Reading a minibinder interface on glucosamine 6-phosphate N-acetyltransferase

The starting design is a 76-residue minibinder that lays a strand and a helix against its target, glucosamine 6-phosphate N-acetyltransferase from Sordariomycetes. Every structure and outcome here is computed, and none is measured.

Target sequence: MAEAKGTYYFAVIEHEHRIVGTGALIVEKKFIHQRGKCGHIEEISIAKEHQGKGLGLKMIQALDSLAVNLGCYKNILNCGPRNEPFYVKCCYGNSGMEMSHYFEEERDDYHRG

Starting binder sequence: GSERTYHVIYVKIDLPDAGATLYLAFPVPVDPESFERVEERVRELKEEMGSNFDIDEFLKQVVELIREAEREEEEQ

The binder's second strand pairs with a target strand, forming backbone hydrogen bonds from Thr21, Tyr23 and Ala25 to the target's Glu14, Val12 and Phe10. Binder Leu22 nestles among the target's Ile13, Met59 and Ala62. The binder's second helix brings Asp56, Leu59 and Val63 against a target helix bearing Ser65, Leu66, Asn69 and Leu70.

All mutations are in the binder. Each variant is built on and compared with the baseline, the best design so far.

What happens with tyrosine in place of Leu22 and valine in place of Pro27?

Prediction: The variant underperforms badly in silico and is dropped. Leu22 sits among the target's Ile13, Met59 and Ala62, and Pro27 against its Tyr9, but the variant has no reliable placement. An aromatic ring may be too bulky at 22, though either mutation could be responsible.

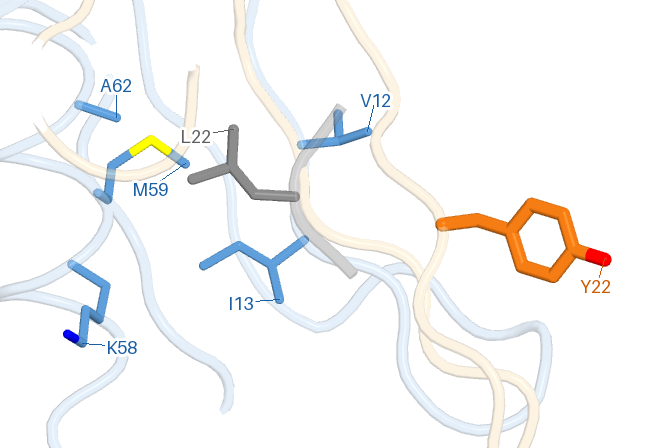
Tyrosine in place of Leu22, overlaid on the earlier pose near target Ile13, Met59 and Ala62, with the old side chain gray, the new orange and target residues blue. Only one of the repeated predictions is pictured each time, with dashes for its possible hydrogen bonds; the text follows the consensus of the predictions, so the two can differ.

What about lysine in place of Leu15, leucine in place of Ile55, tryptophan in place of Asp56 and isoleucine in place of Leu59?

Prediction: The set is predicted to diminish binding sharply, and no dependable pose emerges. In the baseline, Leu15 meets target Ile13 and Lys58, Ile55 grazes target Ser65, Asp56 hydrogen-bonds to that serine, and Leu59 covers it and target Leu66. With so much disturbed, no single cause stands out.

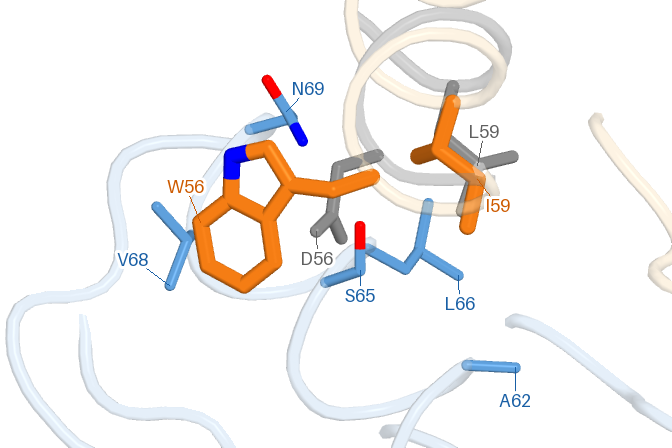
Isoleucine in place of Leu59 and tryptophan in place of Asp56, near target Ser65 and Leu66.

How does the binder fare with lysine in place of Ala20, phenylalanine in place of Leu22, methionine in place of Tyr23 and methionine in place of Glu74?

Prediction: It is far less likely to bind, by the model, which cannot settle on a pose. Ala20 and Glu74 make little or no contact, whereas Tyr23 lies across target Val12 and Glu14. Another ring at 22 again suggests crowding, without proving it.

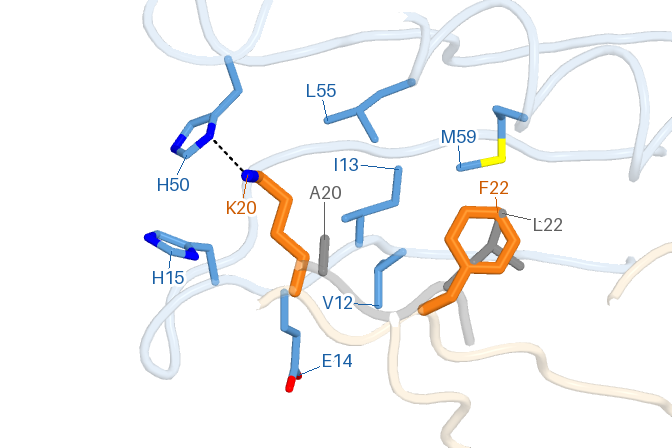
Lysine in place of Ala20 and phenylalanine in place of Leu22, near target Ile13, His15 and Met59.

What follows from valine in place of Leu22 and lysine in place of Tyr23?

Prediction: Predicted binding hardly changes, and the baseline stays. The shorter valine only brushes the target's Ile13, Met59 and Ala62. Lys23 keeps the backbone bond to target Val12 and trades tyrosine's hydrogen bond to Glu14 for a salt bridge, which may offset the looser fit.

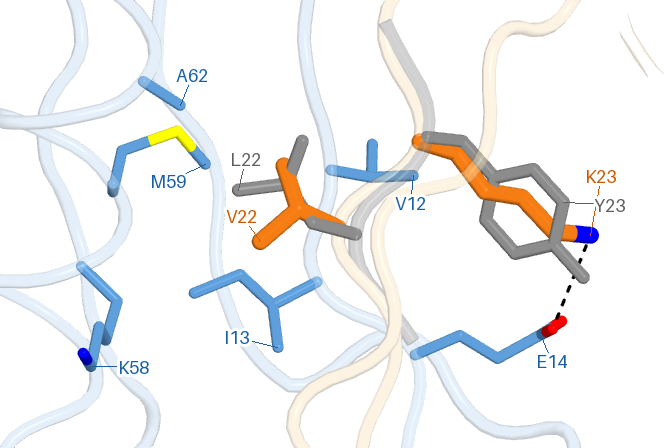
Lysine in place of Tyr23 and valine in place of Leu22, near target Val12, Ile13 and Glu14.

What do isoleucine in place of Leu59 and histidine in place of Val63 do?

Prediction: Together they underperform by a wide margin in silico. Ile59 keeps target Leu66 but loses Ser65, while His63 keeps target Leu70 but loses Asn69. Binder Arg4 also approaches the like-charged target Lys5. The two helices probably fit together less closely.

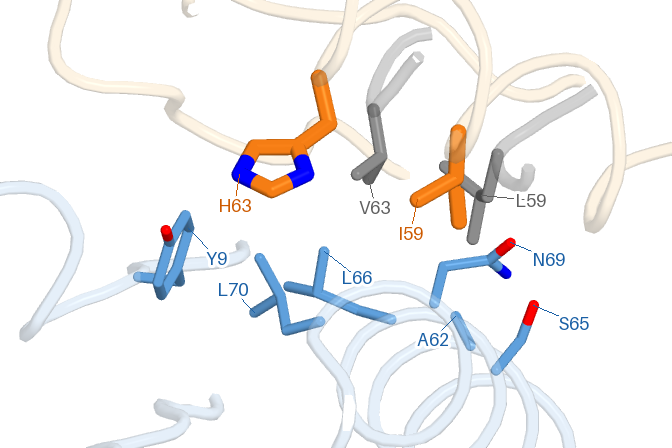
Isoleucine in place of Leu59 and histidine in place of Val63, near target Ser65, Leu66, Asn69 and Leu70.

How does tryptophan in place of Leu22 work with tryptophan in place of Val63?

Prediction: The pair is predicted to diminish binding greatly. No trustworthy pose remains to show what replaces the contacts with target Met59 and Leu70. The largest side chain now occupies both positions, so crowding is plausible at either.

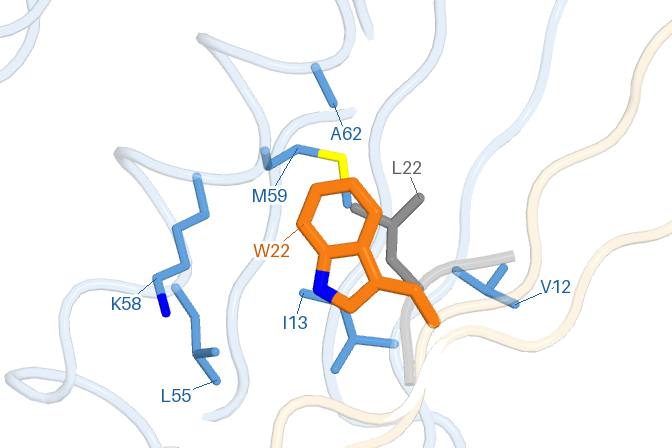
Tryptophan in place of Leu22, near target Ile13, Leu55, Met59 and Ala62.

And tryptophan in place of Leu22 with serine in place of Val63?

Prediction: This variant is also much less likely to bind, by the model, and its position is uncertain. A small residue at 63 brings no rescue, pointing toward the shared tryptophan, although serine also gives up valine's nonpolar surface beside target Leu70.

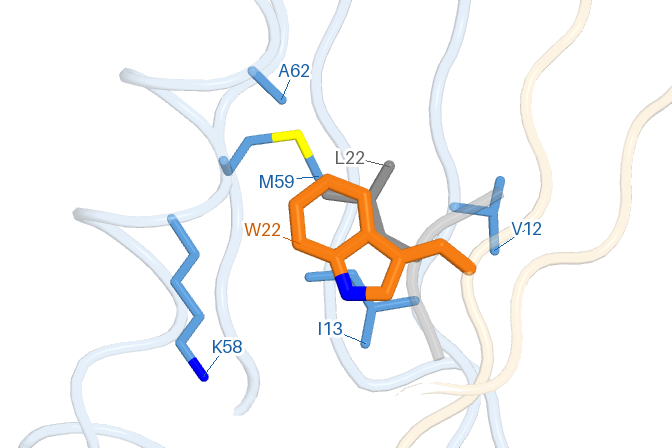
Tryptophan in place of Leu22, near target Val12, Ile13, Met59 and Ala62.

What comes of methionine in place of Leu15, serine in place of Pro27, leucine in place of Val63 and lysine in place of Glu74?

Prediction: The variant performs about as well as the baseline in silico and is not kept. Met15 additionally reaches target Leu55, and Leu63 reaches target Leu66. Ser27 loses target Tyr9, Lys74 stays clear of the interface, and binder Arg4 nears target Lys5. Gains and losses may cancel.

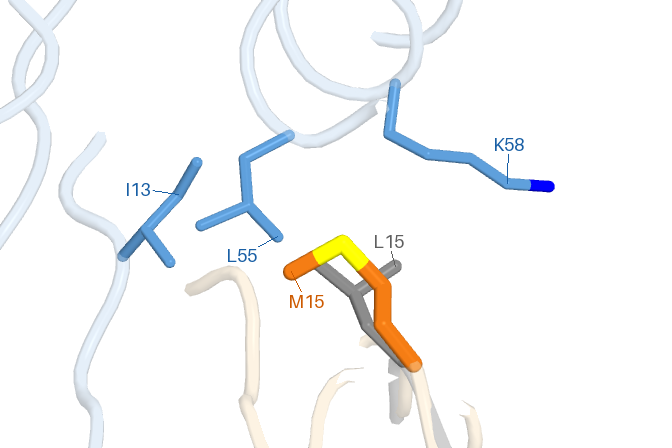
Methionine in place of Leu15, near target Ile13, Leu55 and Lys58.

What is the effect of isoleucine in place of Phe26 and glutamine in place of Arg67?

Prediction: The pair is predicted to boost binding and becomes the baseline. Ile26 holds on to target Tyr9 but lets go of Leu66. Arg67 lies near the target's positively charged Lys37, whereas neutral Gln67 just skims target Asn69. Relief of that repulsion is a plausible explanation, though neither mutation is tested alone.

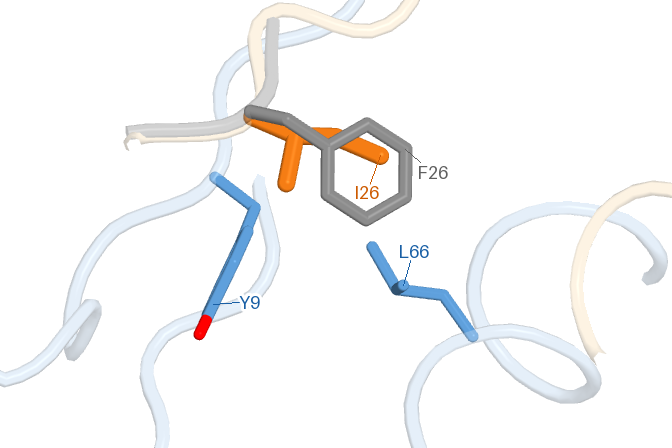
Isoleucine in place of Phe26, near target Tyr9 and Leu66.

How do leucine in place of Ala18 and tyrosine in place of Ile26 compare?

Prediction: This variant outperforms the baseline in silico, and both mutations carry forward. Leu18, in a loop, offers target Leu55 a larger nonpolar partner. Tyr26 spans target Tyr9 and Leu66, and binder Leu24 shifts from target Ala11 to Leu66. Better burial of these hydrophobic residues may outweigh binder Ile55's weakened contact with target Ala62.

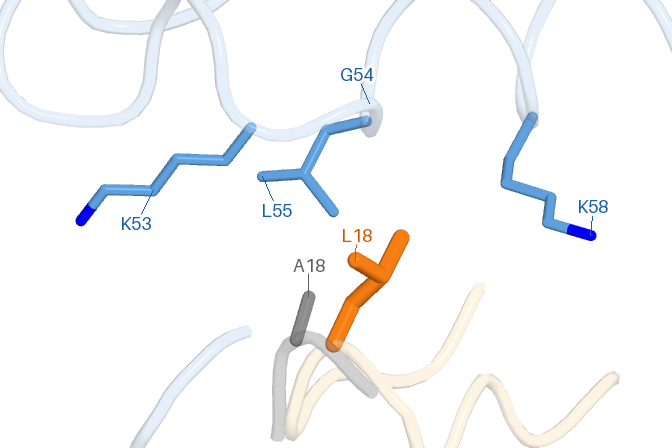
Leucine in place of Ala18, near target Gly54, Leu55 and Lys58.

What happens with methionine in place of Leu24 and threonine in place of Val63?

Prediction: The model finds binding far less likely, so the baseline holds. Met24 adds target Ala62 to its contact with Leu66, but the more polar Thr63 loses target Leu70. Binder Leu59 also pulls away from target Ser65 and Leu66, suggesting a loosened helix.

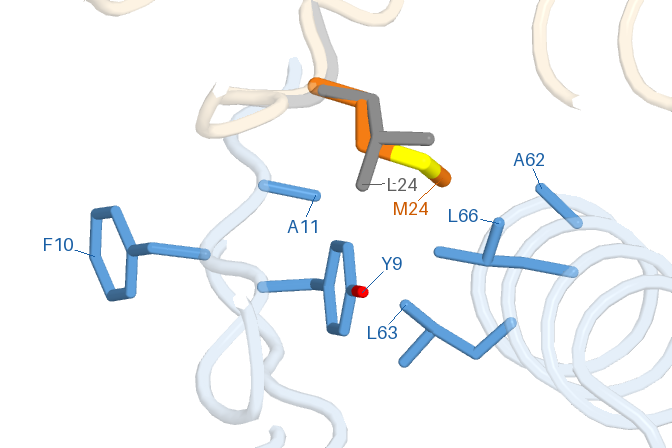
Methionine in place of Leu24, near target Ala62 and Leu66.

What about valine in place of Ile55 and histidine in place of Leu59?

Prediction: These are predicted to diminish binding steeply. Val55 loses isoleucine's faint contact with the target helix, and His59 exchanges target Ala62 for Asn69. Binder Leu22 slips off target Ile13, and binder Leu24 moves from target Leu66 to Ala11. A polar ring may fit this largely nonpolar seam poorly.

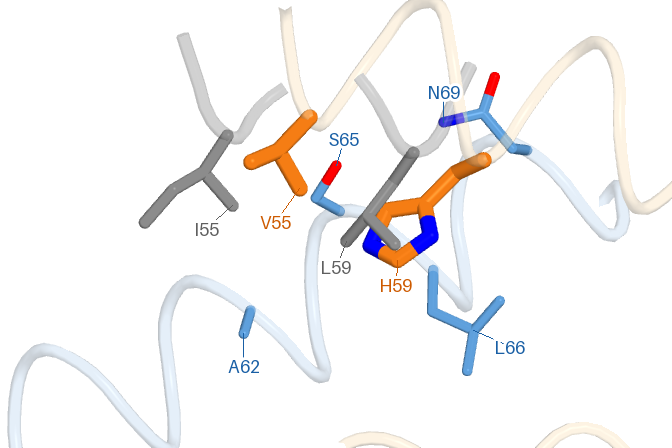
Histidine in place of Leu59 and valine in place of Ile55, near target Ala62, Ser65, Leu66 and Asn69.

How does the design respond to isoleucine in place of Tyr6 and alanine in place of Glu75?

Prediction: In silico the result is essentially level, and neither is kept. Tyr6 only grazes target Lys5, and Glu75 and both replacements make no lasting contact, consistent with peripheral positions.

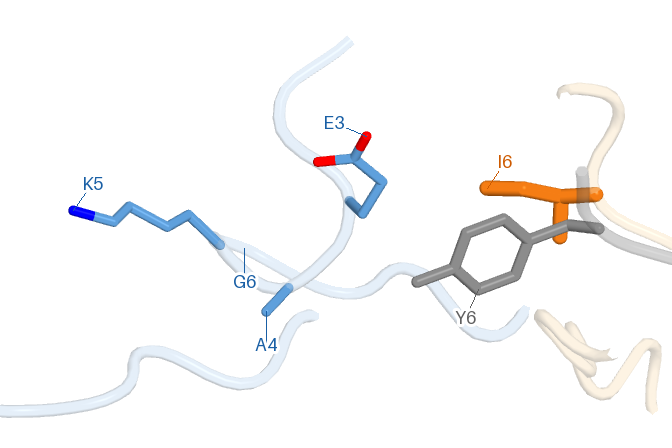
Isoleucine in place of Tyr6, near target Glu3 and Lys5.

What results from tryptophan in place of Leu22 and phenylalanine in place of Pro27?

Prediction: The variant underperforms severely in silico and finds no convincing pose. Phe27 might disturb the proline's contact with target Tyr9, but the recurring feature is a ring at 22, which probably overfills the space beside target Ile13 and Met59.

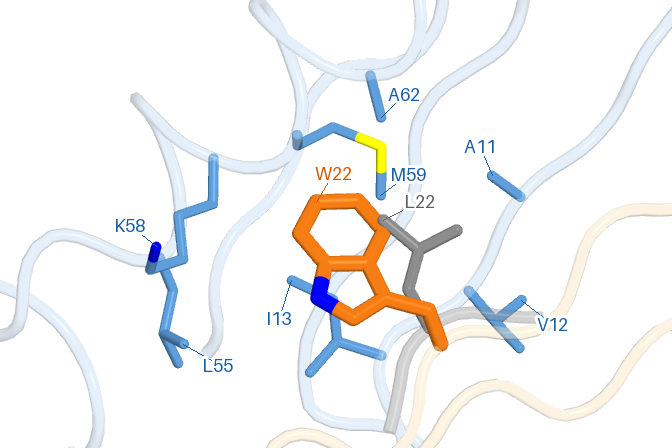
Tryptophan in place of Leu22, near target Ile13, Met59 and Ala62.

What do proline in place of Ala20 and valine in place of each of Tyr23, Ala25 and Leu59 do?

Prediction: They make binding much less likely, by the model. The backbone bonds to target Val12 and Phe10 survive, and Pro20 sits closer against target Ile13, His15 and Leu55. However, Val23 loses target Glu14 and Val59 loses target Ala62, while binder Leu24 and Val63 leave target Leu66 and Leu70. Strand pairing alone seems insufficient.

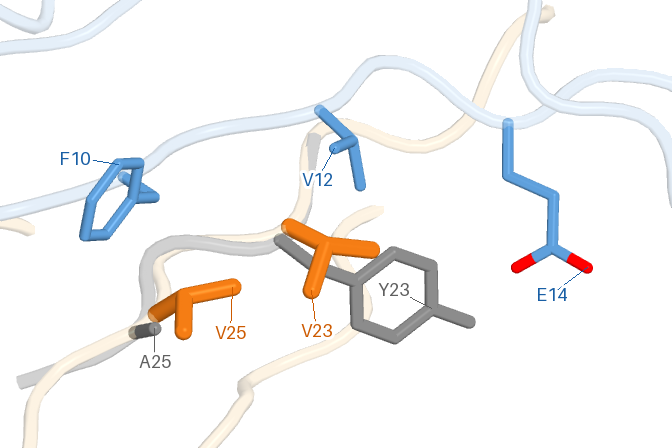
Valine in place of Tyr23 and of Ala25, near target Phe10, Val12 and Glu14.

What follows from threonine in place of Tyr6, leucine in place of Pro29, arginine in place of Glu40 and valine in place of Leu45?

Prediction: The set is predicted to boost binding and becomes the baseline. Thr6 gives up a marginal contact with target Lys5, Leu29 brushes target Glu3, and positions 40 and 45 remain away from the interface. These contacts do not explain the gain.

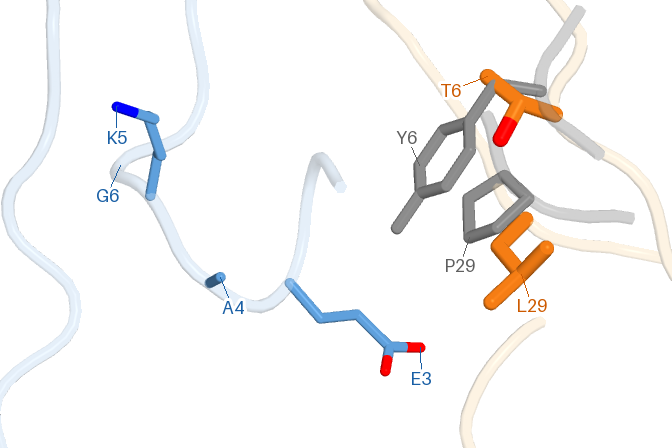
Threonine in place of Tyr6 and leucine in place of Pro29, near target Glu3 and Lys5.

How do alanine in place of Leu18, lysine in place of Gly19, leucine in place of Asp56 and glutamate in place of Leu59 fare?

Prediction: They underperform heavily in silico and are set aside. Ala18 still meets target Leu55, and Lys19 skims target His15. Leu56 touches target Ser65 without aspartate's hydrogen bond. Glu59 hydrogen-bonds to target Ser65 and the Leu66 backbone but loses Ala62, and binder Leu24 leaves target Leu66. The new bonds may not repay putting a charge in this seam.

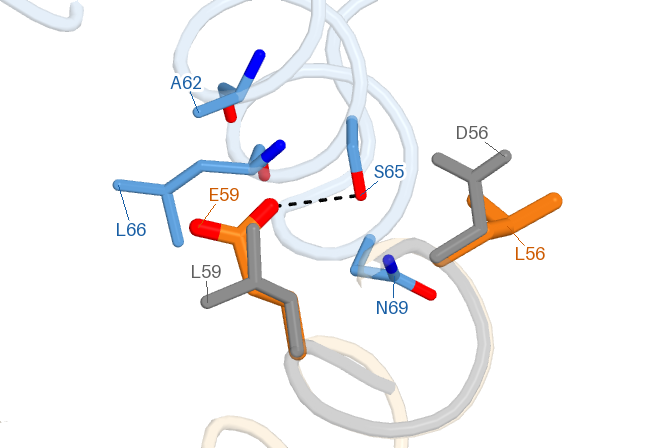
Glutamate in place of Leu59 and leucine in place of Asp56, near target Ser65 and Leu66.

The best design overall carries Thr6, Leu18, Tyr26, Leu29, Arg40, Val45 and Gln67. It far outperforms the start in silico, with a confidently modelled interface.

Final binder sequence: GSERTTHVIYVKIDLPDLGATLYLAYPVLVDPESFERVERRVREVKEEMGSNFDIDEFLKQVVELIQEAEREEEEQ

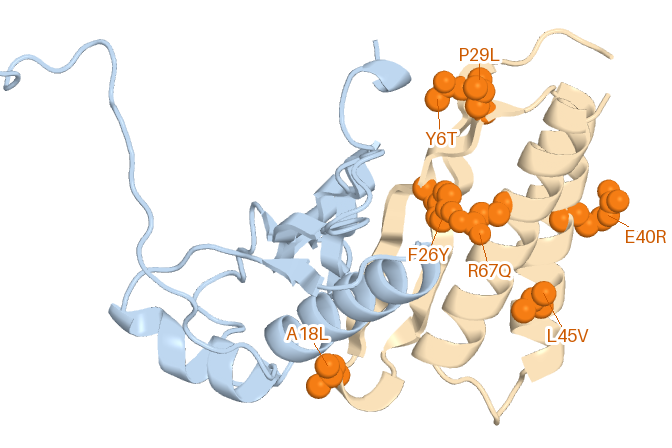
The final complex, with the target pale blue, the binder pale orange and side chains that differ from the start as orange spheres.

Against this target, the predictions favor a strand paired with its Phe10, Val12 and Glu14, with binder position 23 offering Glu14 a hydrogen bond or salt bridge. They favor a modest aliphatic residue at 22, leucine at 18 against target Leu55, and Leu24 and Tyr26 covering target Tyr9 and Leu66. On the binder's helix, they favor Asp56 bonded to target Ser65, leucine at 59, valine or leucine at 63 against target Leu70, and a neutral residue at 67. They disfavor aromatic rings at 22, any tested replacement of Leu59, and polar or very bulky residues at 63. Since every variant combines mutations, each preference remains an inference.